# Fitting a helical minibinder to a DUF5666 domain

The surface this binder covers is a patch of β-sheet bordered by loops, on a DUF5666 domain-containing protein from Nitrospirota. Hydrophobic side chains sit among polar ones on the strands, and the loops carry several charges. The 66-residue minibinder lays its first helix across this surface, while its second helix and the loop after it cover one edge.

Target sequence: MPYFILCVSLILYGLSLNPSALADEILPIAKIMEHPADYQAKVVIVEGRASEVMELPPRFRVHRCAGGPVYDAQLFMLQDQSGSIQVGVAGACKPNAMRPVVENERVRIRGVAVADEKDPRGIPIIYADAIDRVTP

Starting binder: LSEALKEQRGRVIAKFFKEQLLEIKDYFPGNEEMILEAGSENLRQWVDAFPQLRDSLERVFREVIL

Backbone model:
């Protein structure tokens, strides 16, 4: 009898997910650029064309790659019909573990929008958590 | 327009470099020789990647490492 109660309790604590809210909301970039405080530290989804793609040198991230380098980090502009926003990609713990974003590629970005409060212009950037290629 | 985004790009790159240098300091706590060596090699790599940001990157290096 006591074994059934323990099994049920462990199962119920693992089911806190809210995936549908993220899938429904591709935002125009202009909404984020015009209302940065409303999106501060929020997960957003944007879609557009990547340009001005820059590769960052390998970086140590003590808490991410067991003190080893993070490879293939990128910074690029994403443009949709409404505007442009900068996107940062953290990279991976192994070289070539990710397919890097390339110039003129259409991508859907899920990430966190952040504006540095000390920045006098308050321009947001998106730090990407997921990147999907969009085929025509 | 794009001038503001270019200025942001430079600040973001300099901020990432600063974070990199701070991670180096945390990795070698109290080891000034290794911090200087790793920091200087990173400065060279980042200036090579972003030559137009040399002055900003060198300023960050002086502020964090020196």
């Amino acid at each position: 009898m006591p074994y059934f109660i323990l099994c049920v309790s462990l199962i119920l604590y693992g089911l806190s997910l809210n995936p549908s809210a993220l899938a429904d909301e591709i935002l125009p970039i202009a909404k984020i650029m015009e209302h940065p405080a409303d999106y501060q530290a929020k997960v957003v989804i944007v879609e557009g064309r990547a340009s001005e793609v820059m590769e960052l040198p390998p970086r140590f991230r003590v808490h991410r790659c067991a003190g080893g380098p993070v490879y293939d980090a990128q910074l690029f502009m994403l443009q949709d019909q409404s505007g442009s926003i900068q996107v940062g990609v953290a990279g991976a713990c192994k070289p070539n573990a990710m397919r890097p974003v390339v110039e003129n590629e259409r991508v859907r970005i899920r990430g966190v929008a952040v504006a540095d409060e000390k920045d006098p212009r308050g321009i947001p950037i998106i730090y990407a958590d997921a990147i999907d290629r969009v085929t025509p | 327009l794009s001038e503001a985004l270019k200025e942001q790009r430079g600040r973001v790159i300099a901020k990432f470099f600063k974070e990199q240098l701070l991670e180096i300091k945390d990795y070698f706590p109290g080891n000034e020789e290794m911090i200087l060596e790793a920091g200087s090699e990173n400065l060279r790599q980042w200036v090579d990647a972003f030559p137009q940001l040399r002055d900003s990157l060198e300023r960050v290096f002086r502020e964090v490492i020196l």

All structures and outcomes here are computed, not measured. Each mutant is compared with the baseline, meaning the best design so far, and every substitution is in the binder.

## Along the first helix

Does Q8→K compromise binding relative to the starting design?

Prediction: Yes, it does. The binder's Q8 hydrogen-bonds to target Q86 and to the backbone of target I123 and P124. The mutant cannot be placed reliably, perhaps because lysine, unlike glutamine, cannot both donate and accept side-chain hydrogen bonds.

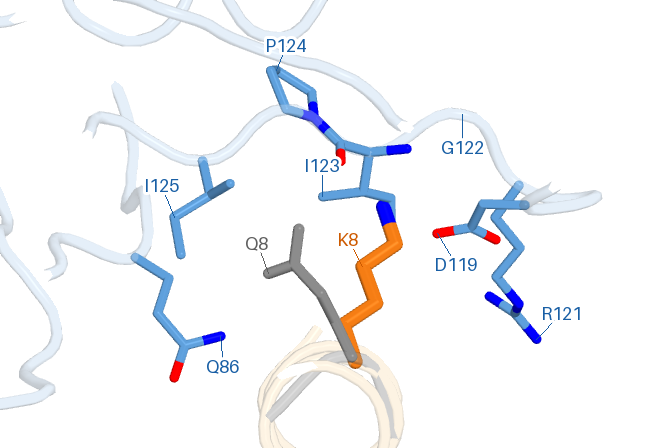
Q8→K overlaid on the earlier pose, with the old side chain gray, the new one orange, and target residues including Q86, I123 and P124 blue. These views use one predicted model apiece and draw its polar contacts as dashes; the discussion ignores those that don't recur across predictions.

After E19→S, does binding go down?

Prediction: No, it stays about level, and the baseline stands. The glutamate only grazes target R59 and serine makes no lasting contact, so there seems little to lose.

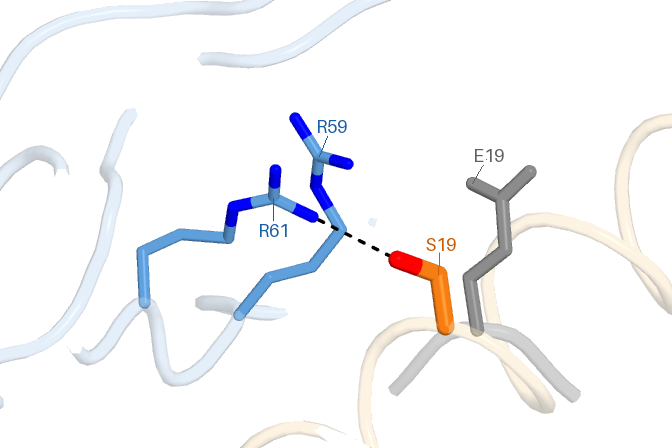
E19→S near target R59 and R61.

Would L5→F be worth keeping?

Prediction: Yes, binding improves, and this becomes the baseline. Leucine rests on target M77 alone, whereas phenylalanine also reaches M33, S84 and I123. The larger ring probably fills this mostly hydrophobic patch better.

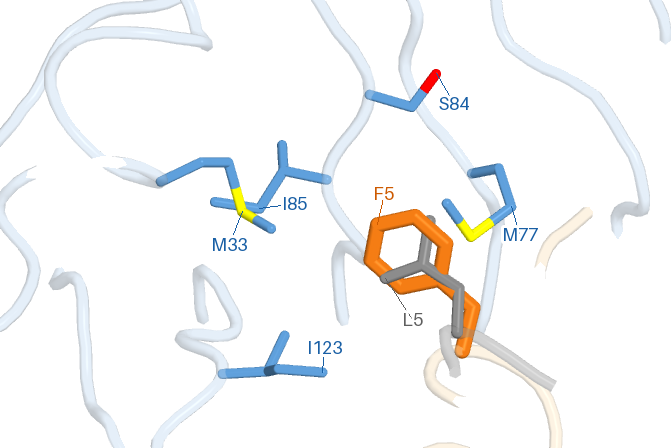
L5→F among target M33, M77, S84 and I123.

What does K18→E do to binding?

Prediction: It strengthens binding and is carried forward. Neither side chain holds a contact with the target. Elsewhere, binder R9 trades its salt bridge with target E52 for a hydrogen bond to that residue's backbone, which does not clearly explain the gain.

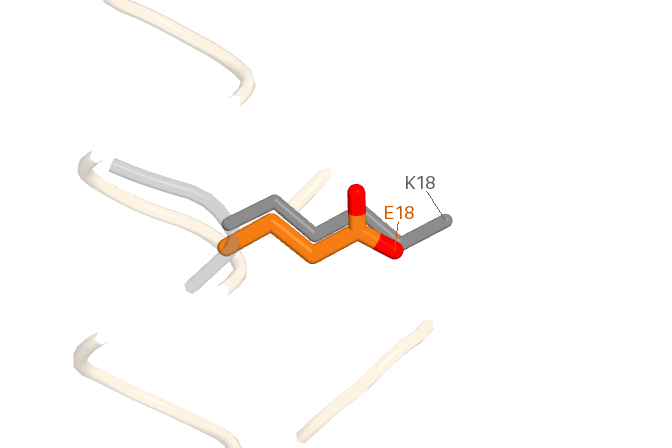
K18→E, with no target residue close enough to draw.

## Across the sheet and its flanking loops

Imagine the baseline with only A38→V added. How would its affinity compare?

Prediction: It is comparable, so alanine stays. On the second helix, valine reaches target F60 where alanine has no stable contact. An extra contact does not always make a better design.

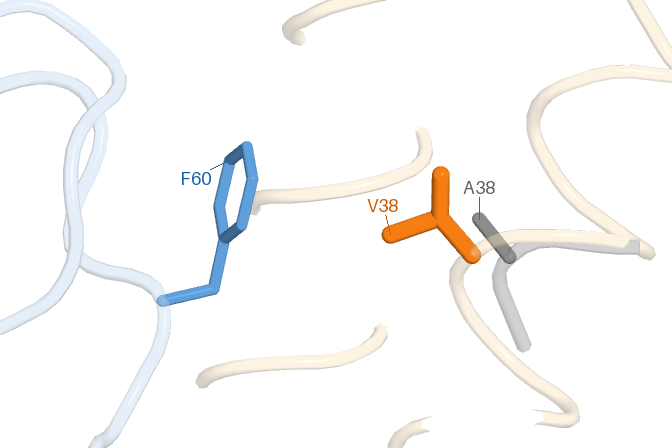
A38→V beside target F60.

Does A4→G/F5→K/R11→Q/Q20→R compromise binding?

Prediction: Yes, severely. In the baseline, these positions meet target R121, the M77 patch, D119 and R59–F60, respectively. The mutant has no dependable pose. A charge in the hydrophobic patch and a helix-loosening glycine are plausible causes, but neither is tested alone.

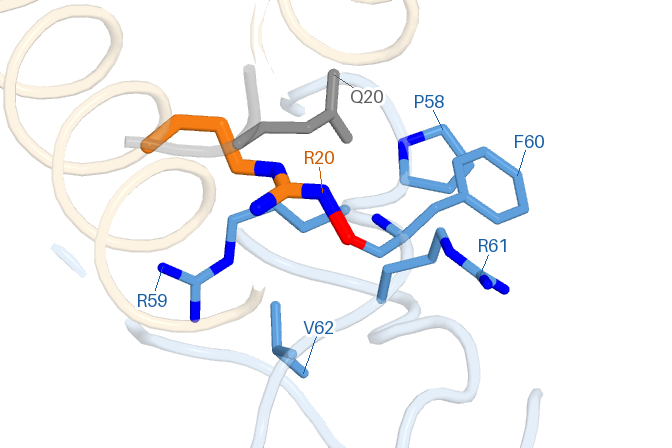
Q20→R near target R59, F60 and R61.

Does binding drop after F16→Y?

Prediction: Yes, it drops. Phenylalanine lies against target L56, R59 and Y127, while tyrosine keeps only L56 and Y127. Binder R9 regains its salt bridge with target E52. These small shifts leave the cause unclear.

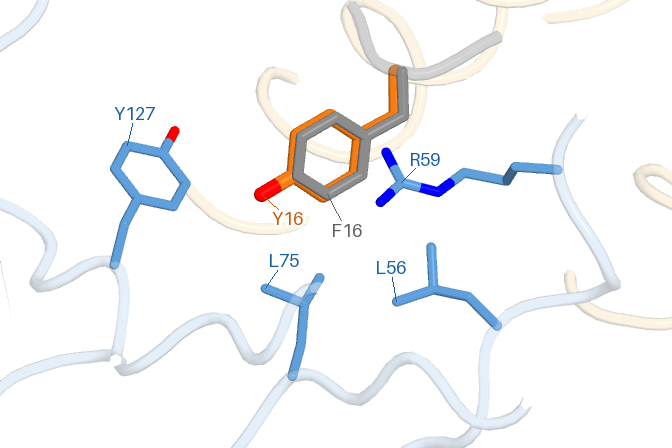
F16→Y among target L56, R59 and Y127.

Would F5→W/Q8→S/V12→R/F50→L be worth adopting?

Prediction: No, binding declines. Tryptophan exchanges target M33 for Q86, and serine loses the hydrogen bond to target P124. Arginine bonds to the backbone of target I123 but leaves L75, and leucine keeps target M54 without L56 or P57. Reduced hydrophobic coverage may contribute, though no single substitution can be blamed.

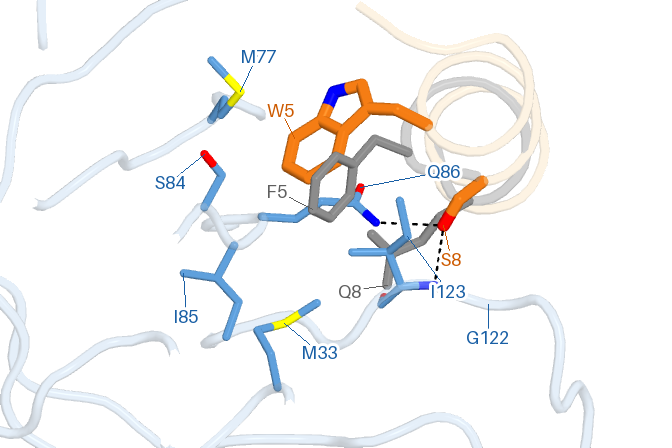
F5→W/Q8→S near target M33, M77, Q86 and I123.

What effect does L1→M have on binding?

Prediction: It strengthens binding and joins the baseline. At the binder's N-terminus, leucine merely brushes target I123, while methionine settles against target E52 and M77. Its flexible, unbranched chain may reach that surface more easily.

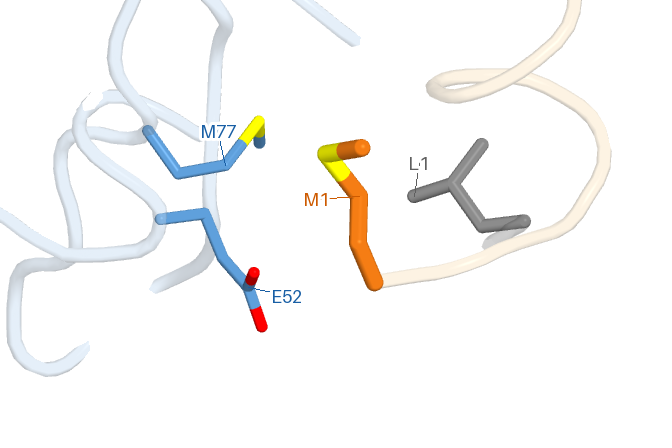
L1→M near target E52 and M77, with the old binder overlaid on the new pose.

## The loop around target F60

Suppose the baseline takes on F16→Y/Q20→H/D26→S/N31→D. How would affinity compare?

Prediction: It is higher, and all four are kept. Histidine preserves glutamine's packing against target R59 and F60 and its hydrogen bond to the F60 backbone. Tyrosine touches target L56 and R59 but loses Y127, and binder S26 and D31 make no sustained contact.

Nearby, binder Y27 gains a hydrogen bond to the backbone of target G67, while binder E23 loses its salt bridge to target R61 and its hydrogen bond to V62. Credit cannot be assigned, but a substitution that hurts alone, as F16→Y does, can be part of a better combination.

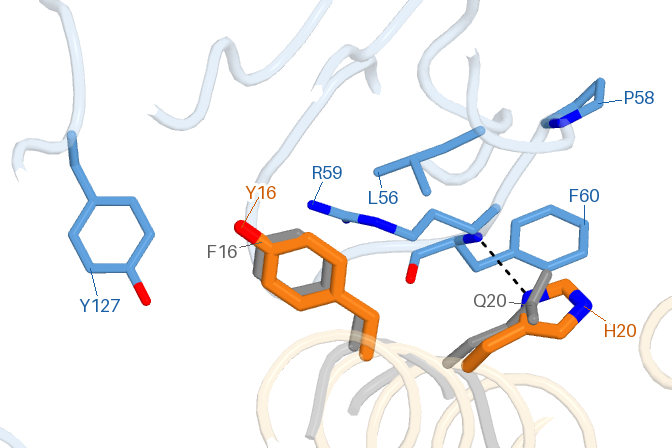
F16→Y/Q20→H beside target L56, R59, F60 and Y127.

Does Y27→D compromise binding?

Prediction: Yes, badly. Tyrosine leans on target F60 and bonds to the G67 backbone, whereas aspartate only skims target R61 and H63. Binder E23 and I24 also lose target F60, suggesting that the ring holds this end of the helix against the loop.

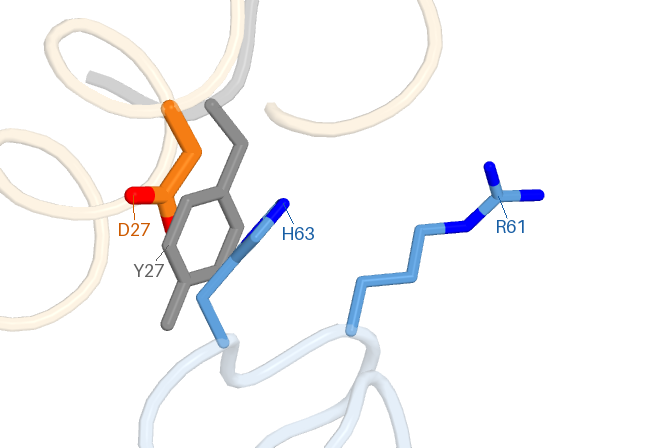
Y27→D near target R61 and H63, with the old binder overlaid on the new pose.

After H20→W, does binding fall?

Prediction: Yes, a long way. Tryptophan still touches target R59 and F60 but lacks the backbone hydrogen bond that glutamine and histidine both make. Its bulk may also unsettle its neighbours: binder I24 loses target F60 and binder Y27 loses its bond to target G67, although binder E23 recovers contacts with target R61 and V62.

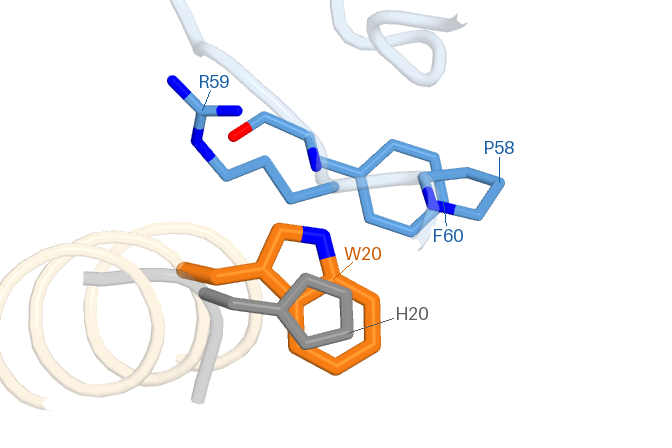
H20→W against target P58, R59 and F60.

## The edges of the interface

Is E3→Q worth keeping?

Prediction: Not especially, as binding hardly changes. Both side chains only graze target R121, so the charge here seems to matter little.

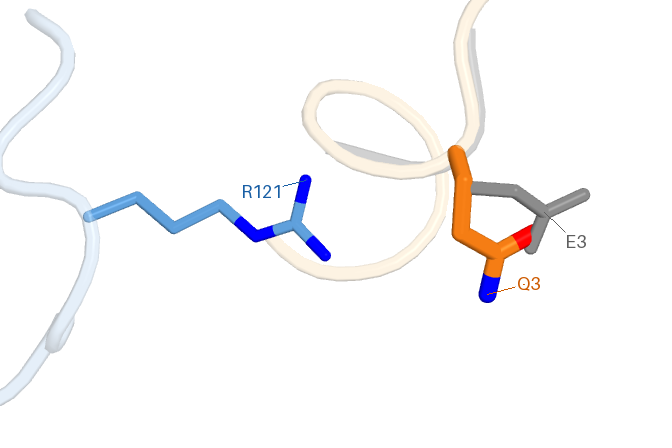
E3→Q near target R121.

What does E23→F do to binding?

Prediction: Nothing notable, and glutamate stays. Phenylalanine keeps target F60 and swaps V62 for G67, while binder Y27 loses its hold on F60. The gains and losses may cancel.

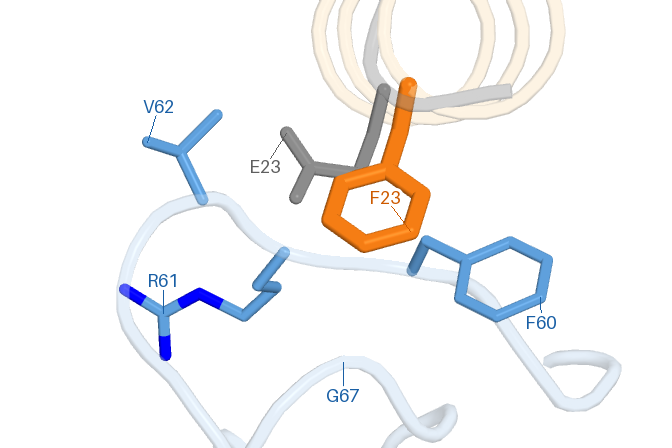
E23→F among target F60, V62 and G67.

Picture a binder that differs from the baseline only by E7→I. How would its affinity compare?

Prediction: It is lower. Glutamate forms a salt bridge with target R121, which the uncharged isoleucine scarcely reaches. That is a likely cause, though the distant binder Y27 also loses target F60 and G67.

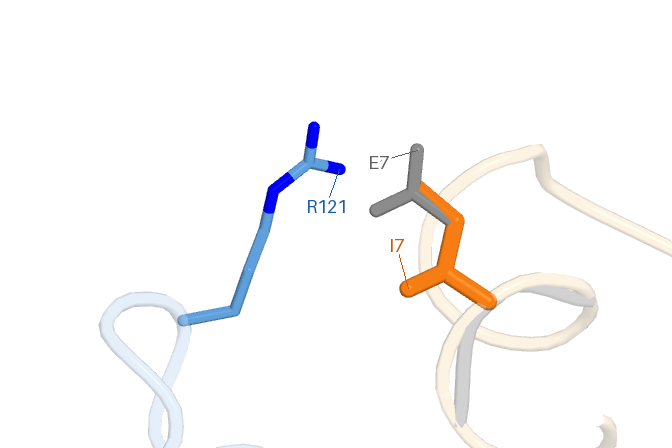
E7→I beside target R121.

## The patches around target M54 and M77

Does M1→N/R11→Q/E23→D/F50→R compromise binding?

Prediction: Yes, heavily. The original residues meet target M77, D119, F60 and the M54/L56/P57 patch, respectively, and the mutant finds no convincing pose. Removing the charge that pairs with D119, or making two hydrophobic side chains polar, could each contribute.

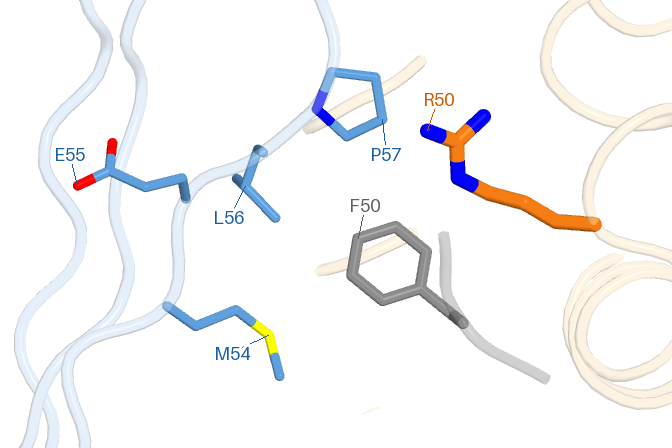
F50→R overlaid on the earlier pose, near target M54, L56 and P57.

Does binding go down with F5→Y?

Prediction: Yes, sharply. Tyrosine keeps target M33, M77 and I123 and hydrogen-bonds to the S84 backbone. However, it loses target I85, and its own backbone no longer bonds to target Q86. Accommodating the hydroxyl probably shifts the ring out of a close fit.

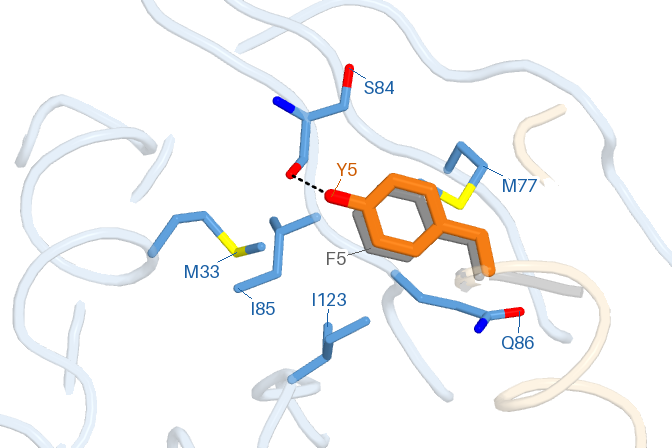
F5→Y among target M77, S84, I85 and Q86.

Would F50→M be worth adopting?

Prediction: Not especially. Binding is about the same, so phenylalanine stays. Methionine covers the same target residues, M54, L56 and P57, suggesting that hydrophobic reach matters more here than an aromatic ring.

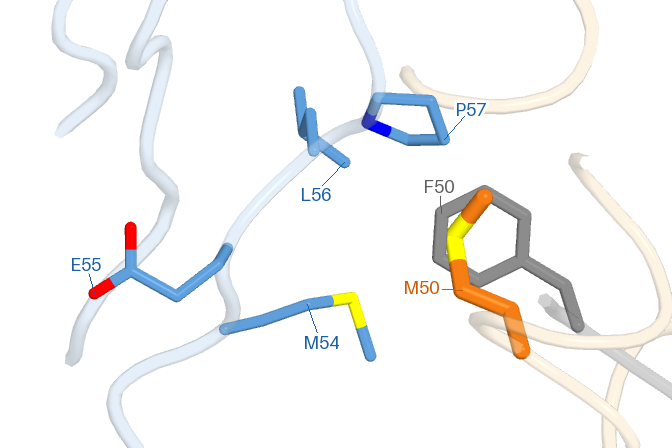
F50→M against target M54, L56 and P57.

What does M1→Q/F5→Y/E7→N/R9→Y do to binding?

Prediction: It weakens binding greatly, and no reliable pose emerges. The mutant gives up the methionine on target M77, the charge facing target R121, and the arginine that hydrogen-bonds to target E52 and Q86. F5→Y is very damaging alone, so the others' share is unknown.

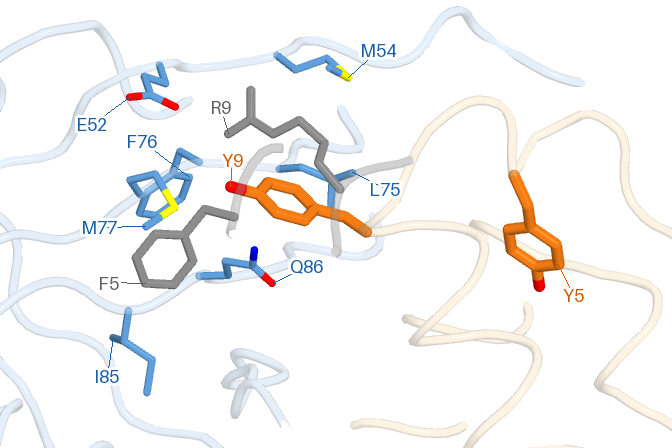
F5→Y/R9→Y near target E52, M54, M77 and Q86.

## The whole interface

The best design carries L1→M/L5→F/F16→Y/K18→E/Q20→H/D26→S/N31→D. It is predicted to bind far better than the starting binder, and its interface is modelled with confidence.

Final binder: MSEAFKEQRGRVIAKYFEEHLLEIKSYFPGDEEMILEAGSENLRQWVDAFPQLRDSLERVFREVIL

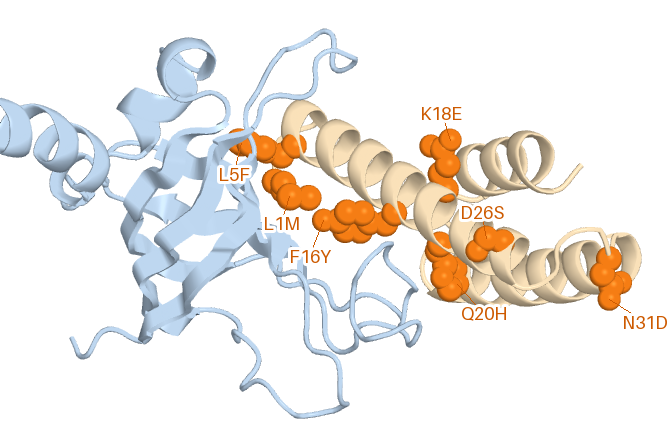
The final complex, with the target pale blue, the binder pale orange, and side chains that differ from the start as orange spheres.

The predictions favor a helix held at both ends. Over the target's sheet, that means methionine at binder position 1 and phenylalanine at 5, with glutamate at 7 for target R121 and glutamine at 8 for its hydrogen bonds. At the target's F60 loop, they favor a modestly sized hydrogen-bonding residue at binder position 20, such as histidine or glutamine, and tyrosine at 27. Binder position 50 suits a long hydrophobic side chain, either phenylalanine or methionine. Binder R9, R11 and V12 also line the interface, but change only in combinations, so their individual importance is uncertain.

Binder positions 3, 19, 23 and 38 tolerate the substitutions tried. What the predictions disfavor is a ring hydroxyl at 5, isoleucine in place of the charge at 7, lysine at 8, a bulky tryptophan at 20 and a short acid at 27.